Client: The target is a bacterial protein-L-isoaspartate O-methyltransferase: MIQYHLKARGIKNPHVLDAMRKVDRHLFVPPEYQKEAYYDGPIPIGFGQTISQPYIVAYMTEMLNPQPEDKVLEIGCGSGYQAAVFAEIVKEVYTIEIIKPLYERAQKTLQKLGYKNIYCKLGDGYEGWPEKAPFDIILFAAAPKERIPEPVISQLAKGGRLIAPVGEIYQQLVLITKDKTGSLHTKPLIPVRFVPLTGKGG

The starting design is an 84-residue minibinder: QPKFSRSDRRLLERFAEDTIIIYQAEELGEDPSDPGFRRRIRRKARRVIRRLSDEELFELFRRHGGVNPEDPELKREVAEMLRR

A model of the two together, with the target as the first chain:
Amino acid sequence: MIQYHLKARGIKNPHVLDAMRKVDRHLFVPPEYQKEAYYDGPIPIGFGQTISQPYIVAYMTEMLNPQPEDKVLEIGCGSGYQAAVFAEIVKEVYTIEIIKPLYERAQKTLQKLGYKNIYCKLGDGYEGWPEKAPFDIILFAAAPKERIPEPVISQLAKGGRLIAPVGEIYQQLVLITKDKTGSLHTKPLIPVRFVPLTGKGG
Amino acid sequence: QPKFSRSDRRLLERFAEDTIIIYQAEELGEDPSDPGFRRRIRRKARRVIRRLSDEELFELFRRHGGVNPEDPELKREVAEMLRR
């Protein structure tokens, strides 16, 4: 059902559609909201955070053009749902969460579901994960205050792709690509509404 | 039917308020970052949104799929909601 809805809204990448079908979204949603898990909308997961709308998860994943050998950094693990979607497609997923109870819950969910290629860190998303850099894909699941943090941009590999919601009042997804010479190219995408990224930079 | 905690309800209300501000700015040719405009529209939006049940709030948000300023049905519904 969710896969056909995503196709109708323009999601075309067969690996993304297959990943969205395989990942059981209801297992990432608090019990009190499980009947709403497959509605195409955000759902509260506690601590002022949400699991993102399925369409937005699929859209952001598709715009990043994930490859089987890619190494992914996610800023804002949340429920772990976006990380699981990537884990069905790519080699490795590294995900950072600053909110300890969410970090613990997501790690437990992902371990119970058997994901061997997802690595969770309790930390400040504005710092990225330099010990594991560079990354082929970087995804922000929360909006940095004014701009994408420079430390995180520096962790993007050549040929890499980064997607982030940028803005406080008016948020727009941006796609940044780093070419083989190391030059950055920015493409504005759709308007969005994400929770703010918290941490030392915001 | 969803049953939101008080804090979860406030989170979804904020998303709905911000969505309405963006659509109204586009409809009226205003700058969505202008503080006076934002305060004016948020006040109107809060009045309507606070009367919604948890179920009505979730269905409104789900039906419109987050933020899509190019959805003409959503723009019309937002405009009608604020006229009340």

What is the site like?

Consultant: It is mostly loops and strands. The target's Tyr33, Tyr39, Pro42 and Pro44 offer rings to pack against, while another stretch presents Val192, Arg193 and Val195, and a loop adds Ile169 and Tyr170. The binder meets these mainly with helices 1 and 3 and the loop after helix 3. All structures and binding effects here come from computation rather than measurement.

Client: The starting design is our reference. What does p.Phe15Asn/p.Gly66Ser/p.Val67Ile do to it?

Consultant: Binder Phe15 rests against target Arg193 and Val195, Gly66 grazes target Gln53, and Val67 meets target Val192. Predicted affinity holds about level, so the reference stays. Asn15 hydrogen-bonds to target Arg193, Ser66 to target Gln53, and Ile67 packs against that arginine. The new bonds may offset the lost packing on the target's valines.

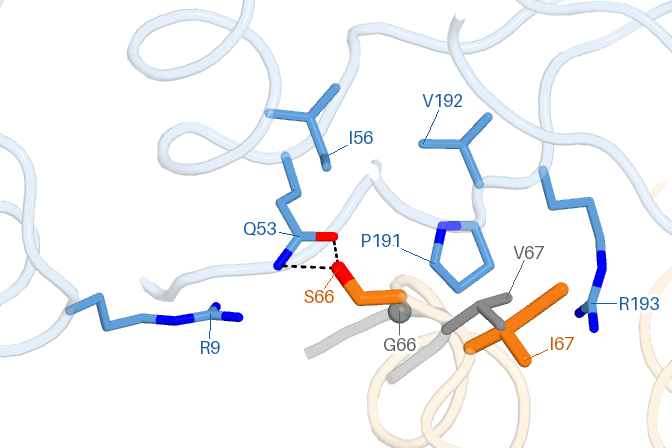
The edits p.Val67Ile/p.Gly66Ser near target Gln53, Val192 and Arg193, with old side chains gray, new ones orange and target residues blue. Each close-up shows one of several predicted models, with close polar atoms joined by dashes; a bond that most other predictions lack is treated as absent in the text.

Client: What about p.Pro2Gln/p.Asp8Ile?

Consultant: Binder Pro2 touches target Glu36, while Asp8 hydrogen-bonds to target Tyr33 and packs against it and Pro44. Predicted affinity falls. No reliable pose emerges. Isoleucine's side chain cannot make that hydrogen bond, a plausible cost, though either edit could be responsible.

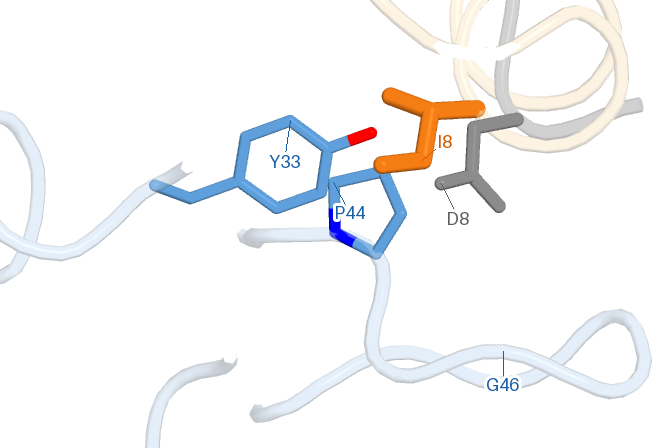
The edit p.Asp8Ile, overlaid on the reference pose near target Tyr33 and Pro44.

Client: And p.Ser33Tyr?

Consultant: Binder Ser33, in a loop, only brushes target Ile169. Predicted affinity is essentially unchanged. The pose is uncertain, so nothing shows that the added ring finds a partner.

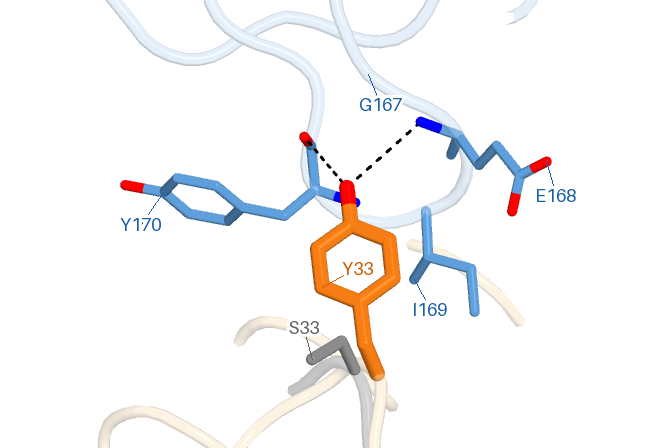
The edit p.Ser33Tyr beside target Glu168, Ile169 and Tyr170.

Client: How does p.Phe61Tyr fare?

Consultant: Phe61, in binder helix 3, lies against target Pro42. This trial leaves predicted affinity about where it was. The extra hydroxyl seems tolerated, perhaps because the ring remains, but there is no dependable pose to confirm that.

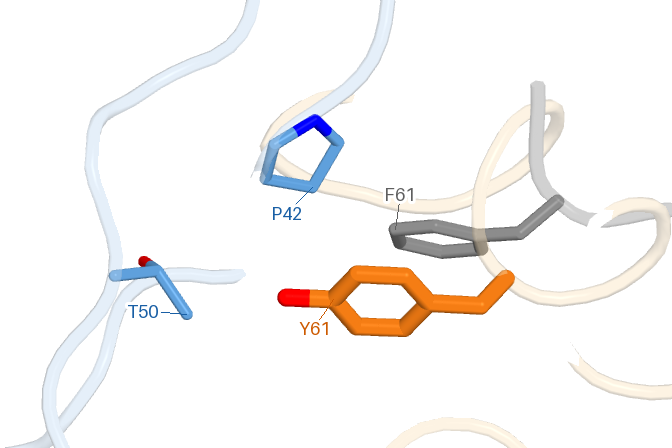
The edit p.Phe61Tyr with target Pro42 and Thr50.

Client: What happens with p.Ser5Leu/p.Arg14Glu?

Consultant: Binder Ser5, in the opening loop, skims target Tyr33, and Arg14 in helix 1 skims target Arg193. Predicted affinity stays much the same. Leu5 hardly reaches target Glu32 and Tyr33, and Glu14 makes no lasting contact, so both positions look peripheral.

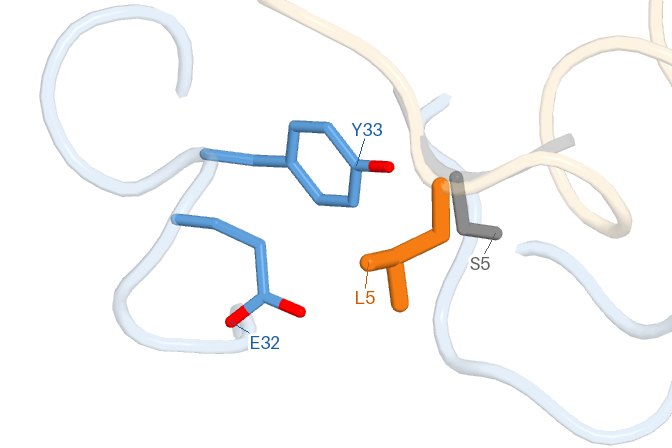
The edit p.Ser5Leu near target Glu32 and Tyr33.

Client: And p.Leu11Arg/p.Phe58Leu/p.Phe61Trp?

Consultant: Leu11, in binder helix 1, sits on target Gly48 and Thr50. In helix 3, Phe58 covers target Glu36, Tyr39 and Ile43, and Phe61 meets target Pro42. The result is a fall in predicted affinity, with no trustworthy pose. Adding a charge while reshaping hydrophobic contacts may spoil the fit, but no single edit can be blamed.

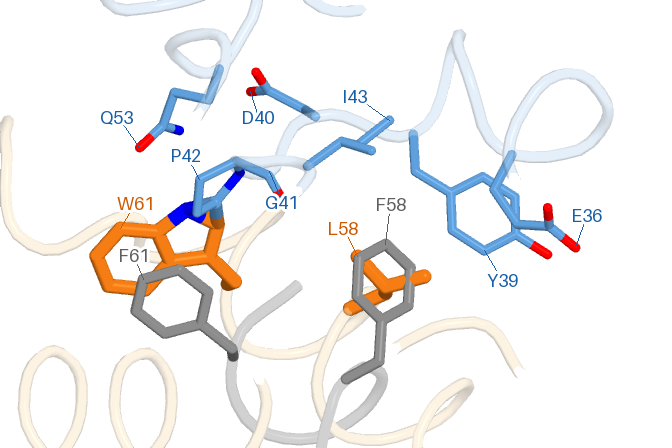
The edits p.Phe58Leu/p.Phe61Trp among target Glu36, Tyr39, Pro42 and Ile43.

Client: What of p.Gln1Met/p.Ser7Glu/p.Arg38Ala?

Consultant: Binder Gln1 grazes target Glu36, Ser7 in helix 1 has no stable partner, and Arg38 in helix 2 leans on target Ile169. Predicted affinity rises, and this becomes the reference. Glu7 packs against target Phe47 and Gly48 and hydrogen-bonds to the latter's backbone. Met1 and Ala38 make only glancing contact, while binder Ile21 now meets target Ile169. Glutamate's longer reach is a plausible reason, though the trial does not isolate it.

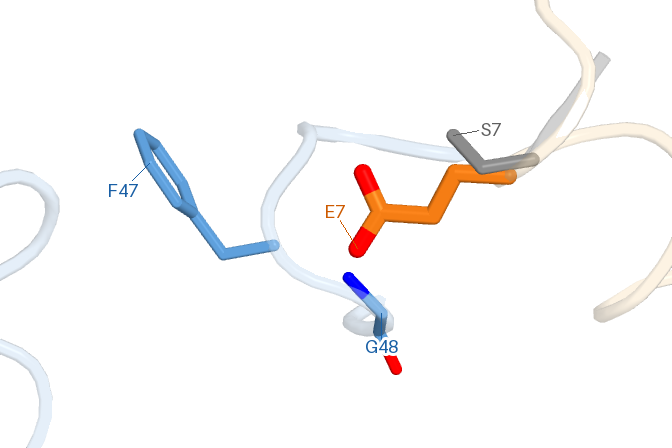
The edit p.Ser7Glu beside target Phe47 and Gly48.

Client: How about p.Leu11Lys/p.Arg62Glu/p.Gly66Asp?

Consultant: Binder Leu11 contacts target Gly48 and Thr50, Arg62 lies along target Tyr39, and Gly66 brushes target Gln53. Predicted affinity falls sharply, and the binder cannot be placed reliably. Lysine may be costly in a packed position, and the new acids may suit the neighborhood of target Asp40 poorly.

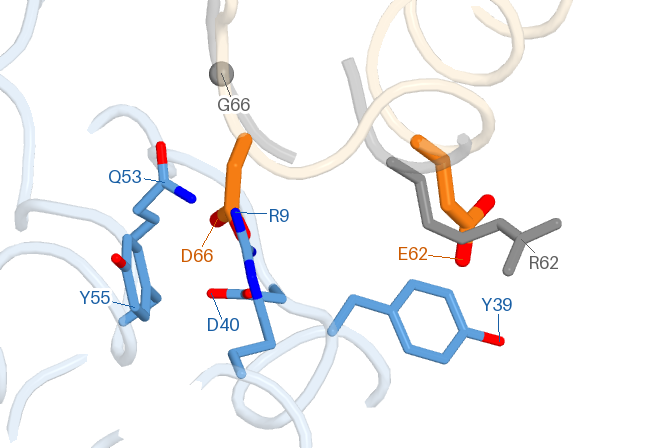
The edits p.Gly66Asp/p.Arg62Glu, overlaid on the reference pose near target Tyr39, Asp40 and Gln53.

Client: What does p.His64Ala do?

Consultant: His64, at the end of binder helix 3, has no persistent target contact. Predicted affinity rises greatly, so the edit joins the reference. Ala64 has no steady partner either. Elsewhere, binder Glu7 gains a hydrogen bond to target Phe47's backbone, Ile22 reaches target Ile169, and Val67 reaches target Tyr55, while Pro69 leaves target Pro191. A smaller side chain may let the binder settle better, but direct contacts do not explain the gain.

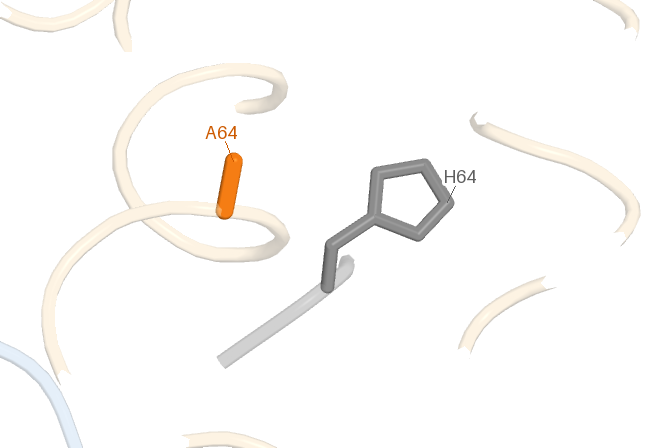
The edit p.His64Ala, with the old binder overlaid on the new pose and no target residue close enough to draw.

Client: And p.Phe4Pro/p.Glu7Ala/p.Gly65Ile?

Consultant: Binder Phe4 rests on target Tyr33, Glu7 bonds to the backbone of target Phe47 and Gly48, and Gly65 skims target Pro42. Here predicted affinity falls. Pro4 scarcely reaches the tyrosine, and Ala7 loses hold of the target loop. Ile65 packs against target Pro42 and Arg193, but binder Val67 leaves target Ile190 and Val192. The losses apparently outweigh the new packing.

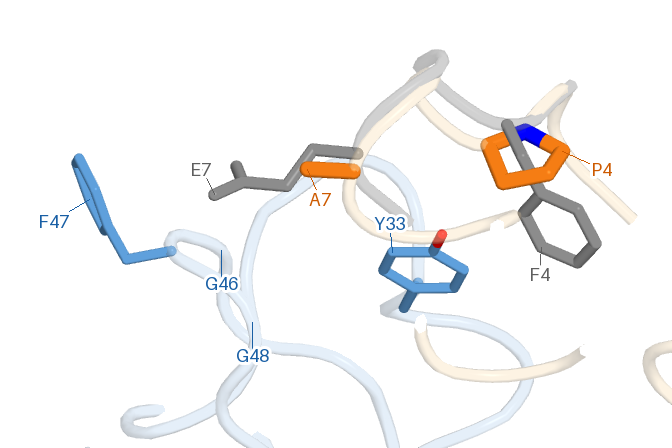
The edits p.Glu7Ala/p.Phe4Pro near target Tyr33, Phe47 and Gly48.

Client: What about p.Asp8Gly/p.Asp18Met/p.Ile21Leu?

Consultant: All are in binder helix 1. Asp8 bonds to target Tyr33 and touches Pro44, while binder Asp18 and Ile21 lie against target Ile169. There is a large fall in predicted affinity, and the pose is unresolved. Glycine removes the bonding side chain and may loosen the helix, though the other edits could contribute.

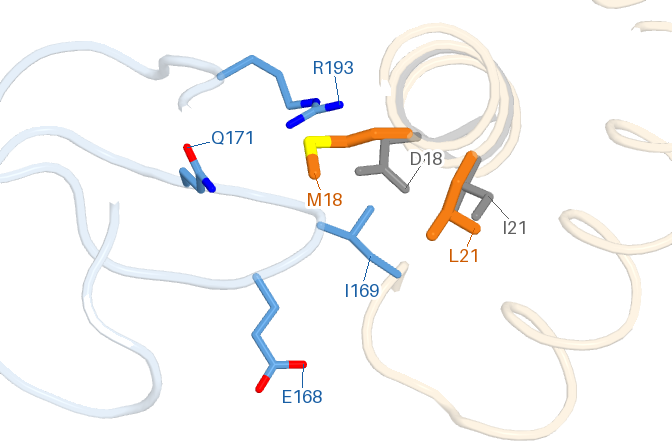
The edits p.Asp18Met/p.Ile21Leu, overlaid on the reference pose near target Ile169 and Arg193.

Client: And p.Asp8Phe alone?

Consultant: Besides contacting target Tyr33 and Pro44, binder Asp8 sits near the like charge of target Glu32. Predicted affinity falls steeply. No convincing pose remains. Since the isoleucine and glycine variants also lose ground, a small hydrogen-bond acceptor probably matters more here than relief from repulsion.

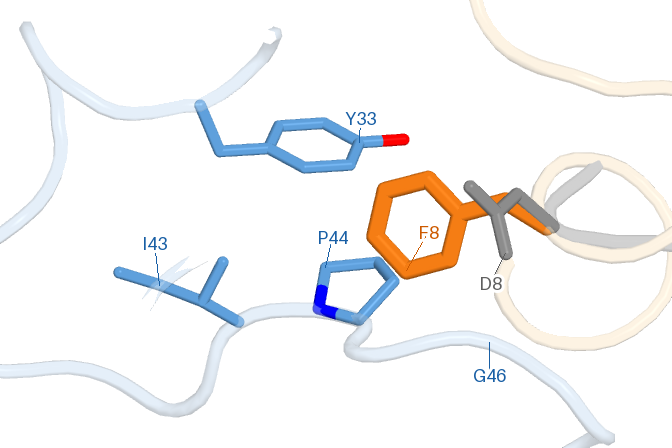
The edit p.Asp8Phe, overlaid on the reference pose near target Tyr33 and Pro44.

Client: How does p.Phe15Ile/p.Phe61Met compare?

Consultant: Binder Phe15 covers target Arg193 and Val195, and Phe61 covers target Pro42. Predicted affinity falls with this pair. Both replacements make only faint contact, and the binder shifts. Despite some new contacts, its Val67 loses backbone hydrogen bonds to target Arg9 and Gln53 and packing against Tyr55. The broad rings may together help seat the binder.

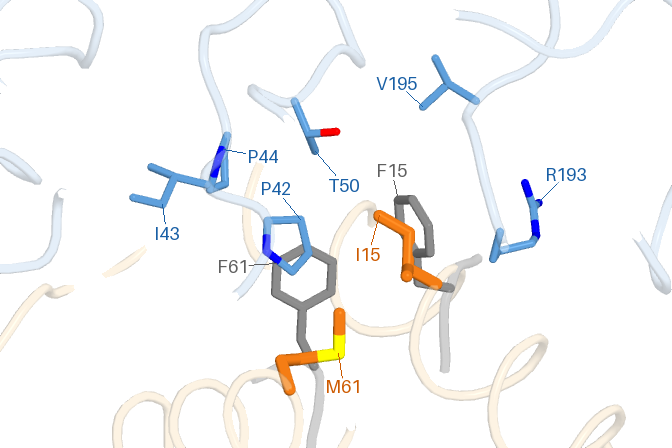
The edits p.Phe15Ile/p.Phe61Met with target Pro42, Thr50, Arg193 and Val195.

Client: What happens with p.Leu11Pro?

Consultant: In the reference, binder Leu11 nestles against target Pro44, Gly48 and Thr50. Predicted affinity falls a long way. Pro11 keeps only target Gly48. Proline has less reach and lacks the backbone NH a helix uses, so both packing and helix shape probably suffer.

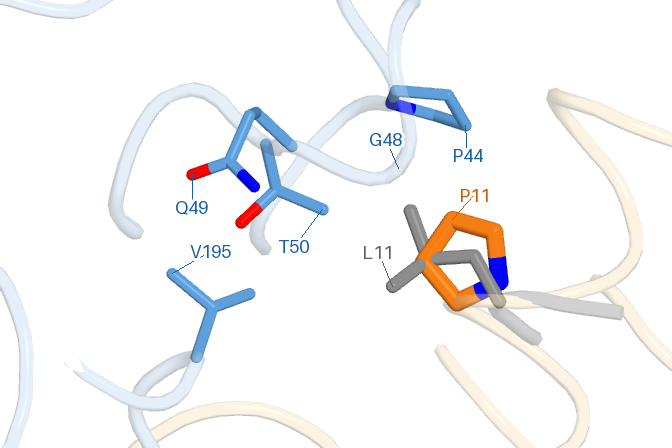
The edit p.Leu11Pro beside target Pro44, Gly48 and Thr50.

Client: And p.Phe4Leu/p.Ser33Glu?

Consultant: Binder Phe4 lies on target Tyr33, while binder Ser33 now has no steady partner. Predicted affinity rises, and both edits enter the reference. Leu4 keeps the tyrosine contact. Glu33 hydrogen-bonds to the backbone of target Glu168, Ile169 and Tyr170 and packs against Ile169. Those bonds may outweigh repulsion from target Glu168, although the leucine's share cannot be separated.

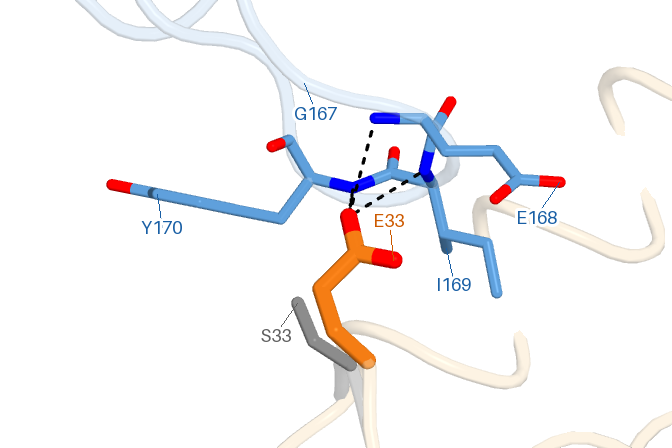
The edit p.Ser33Glu beside target Glu168, Ile169 and Tyr170.

Client: What about p.Arg42Gly/p.Pro69Val?

Consultant: Arg42, in binder helix 2, grazes target Ile169, and Pro69, in a binder loop, grazes target Arg9. Predicted affinity falls heavily, with no credible pose. Such light contacts do not explain it. Glycine may weaken the helix, or losing proline may slacken the loop.

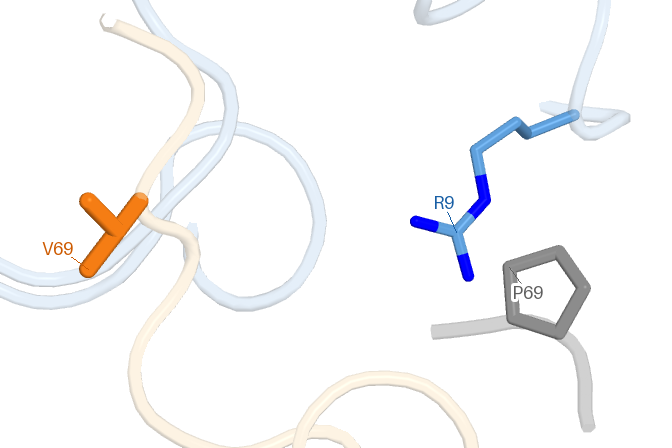
The edit p.Pro69Val, overlaid on the reference pose near target Arg9.

Client: Which design comes out best?

Consultant: The one carrying p.Gln1Met/p.Phe4Leu/p.Ser7Glu/p.Ser33Glu/p.Arg38Ala/p.His64Ala. Its predicted affinity is far above the start's, and its interface is modelled with confidence.

Its sequence is: MPKLSREDRRLLERFAEDTIIIYQAEELGEDPEDPGFARRIRRKARRVIRRLSDEELFELFRRAGGVNPEDPELKREVAEMLRR

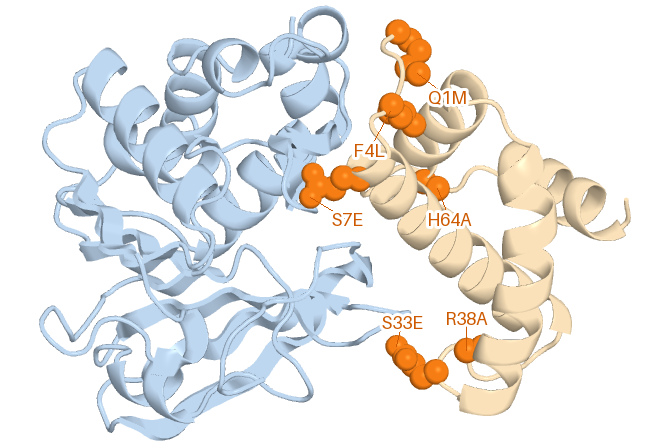
The final complex, with the target pale blue, the binder pale orange and side chains that differ from the start as orange spheres.

Client: So what does this target want from a binder?

Consultant: The predictions favor hydrophobic packing bordered by hydrogen bonds. That means binder Leu11 against target Pro44 and Gly48, and aromatic rings at binder positions 15, 58 and 61, facing target Arg193, Glu36 and Pro42 respectively. The case for rings rests on combined edits, and one variant with Asn15 holds level. Binder Ile21 and Ile22 cover target Ile169, while binder Val67 packs against target Tyr55 and Val192 and bonds through its backbone to target Arg9 and Gln53.

Around that packing, they favor binder Asp8 for target Tyr33, and glutamates at binder positions 7 and 33 to reach the backbone of target loops. Alanine is preferred to histidine at binder position 64, the only gain traced to a single edit. They disfavor replacing binder Asp8 or putting proline at position 11. Less certainly, since those edits come in groups, they disfavor positive charge at binder position 11, acids at 62 and 66, glycine within helices and the loss of Pro69.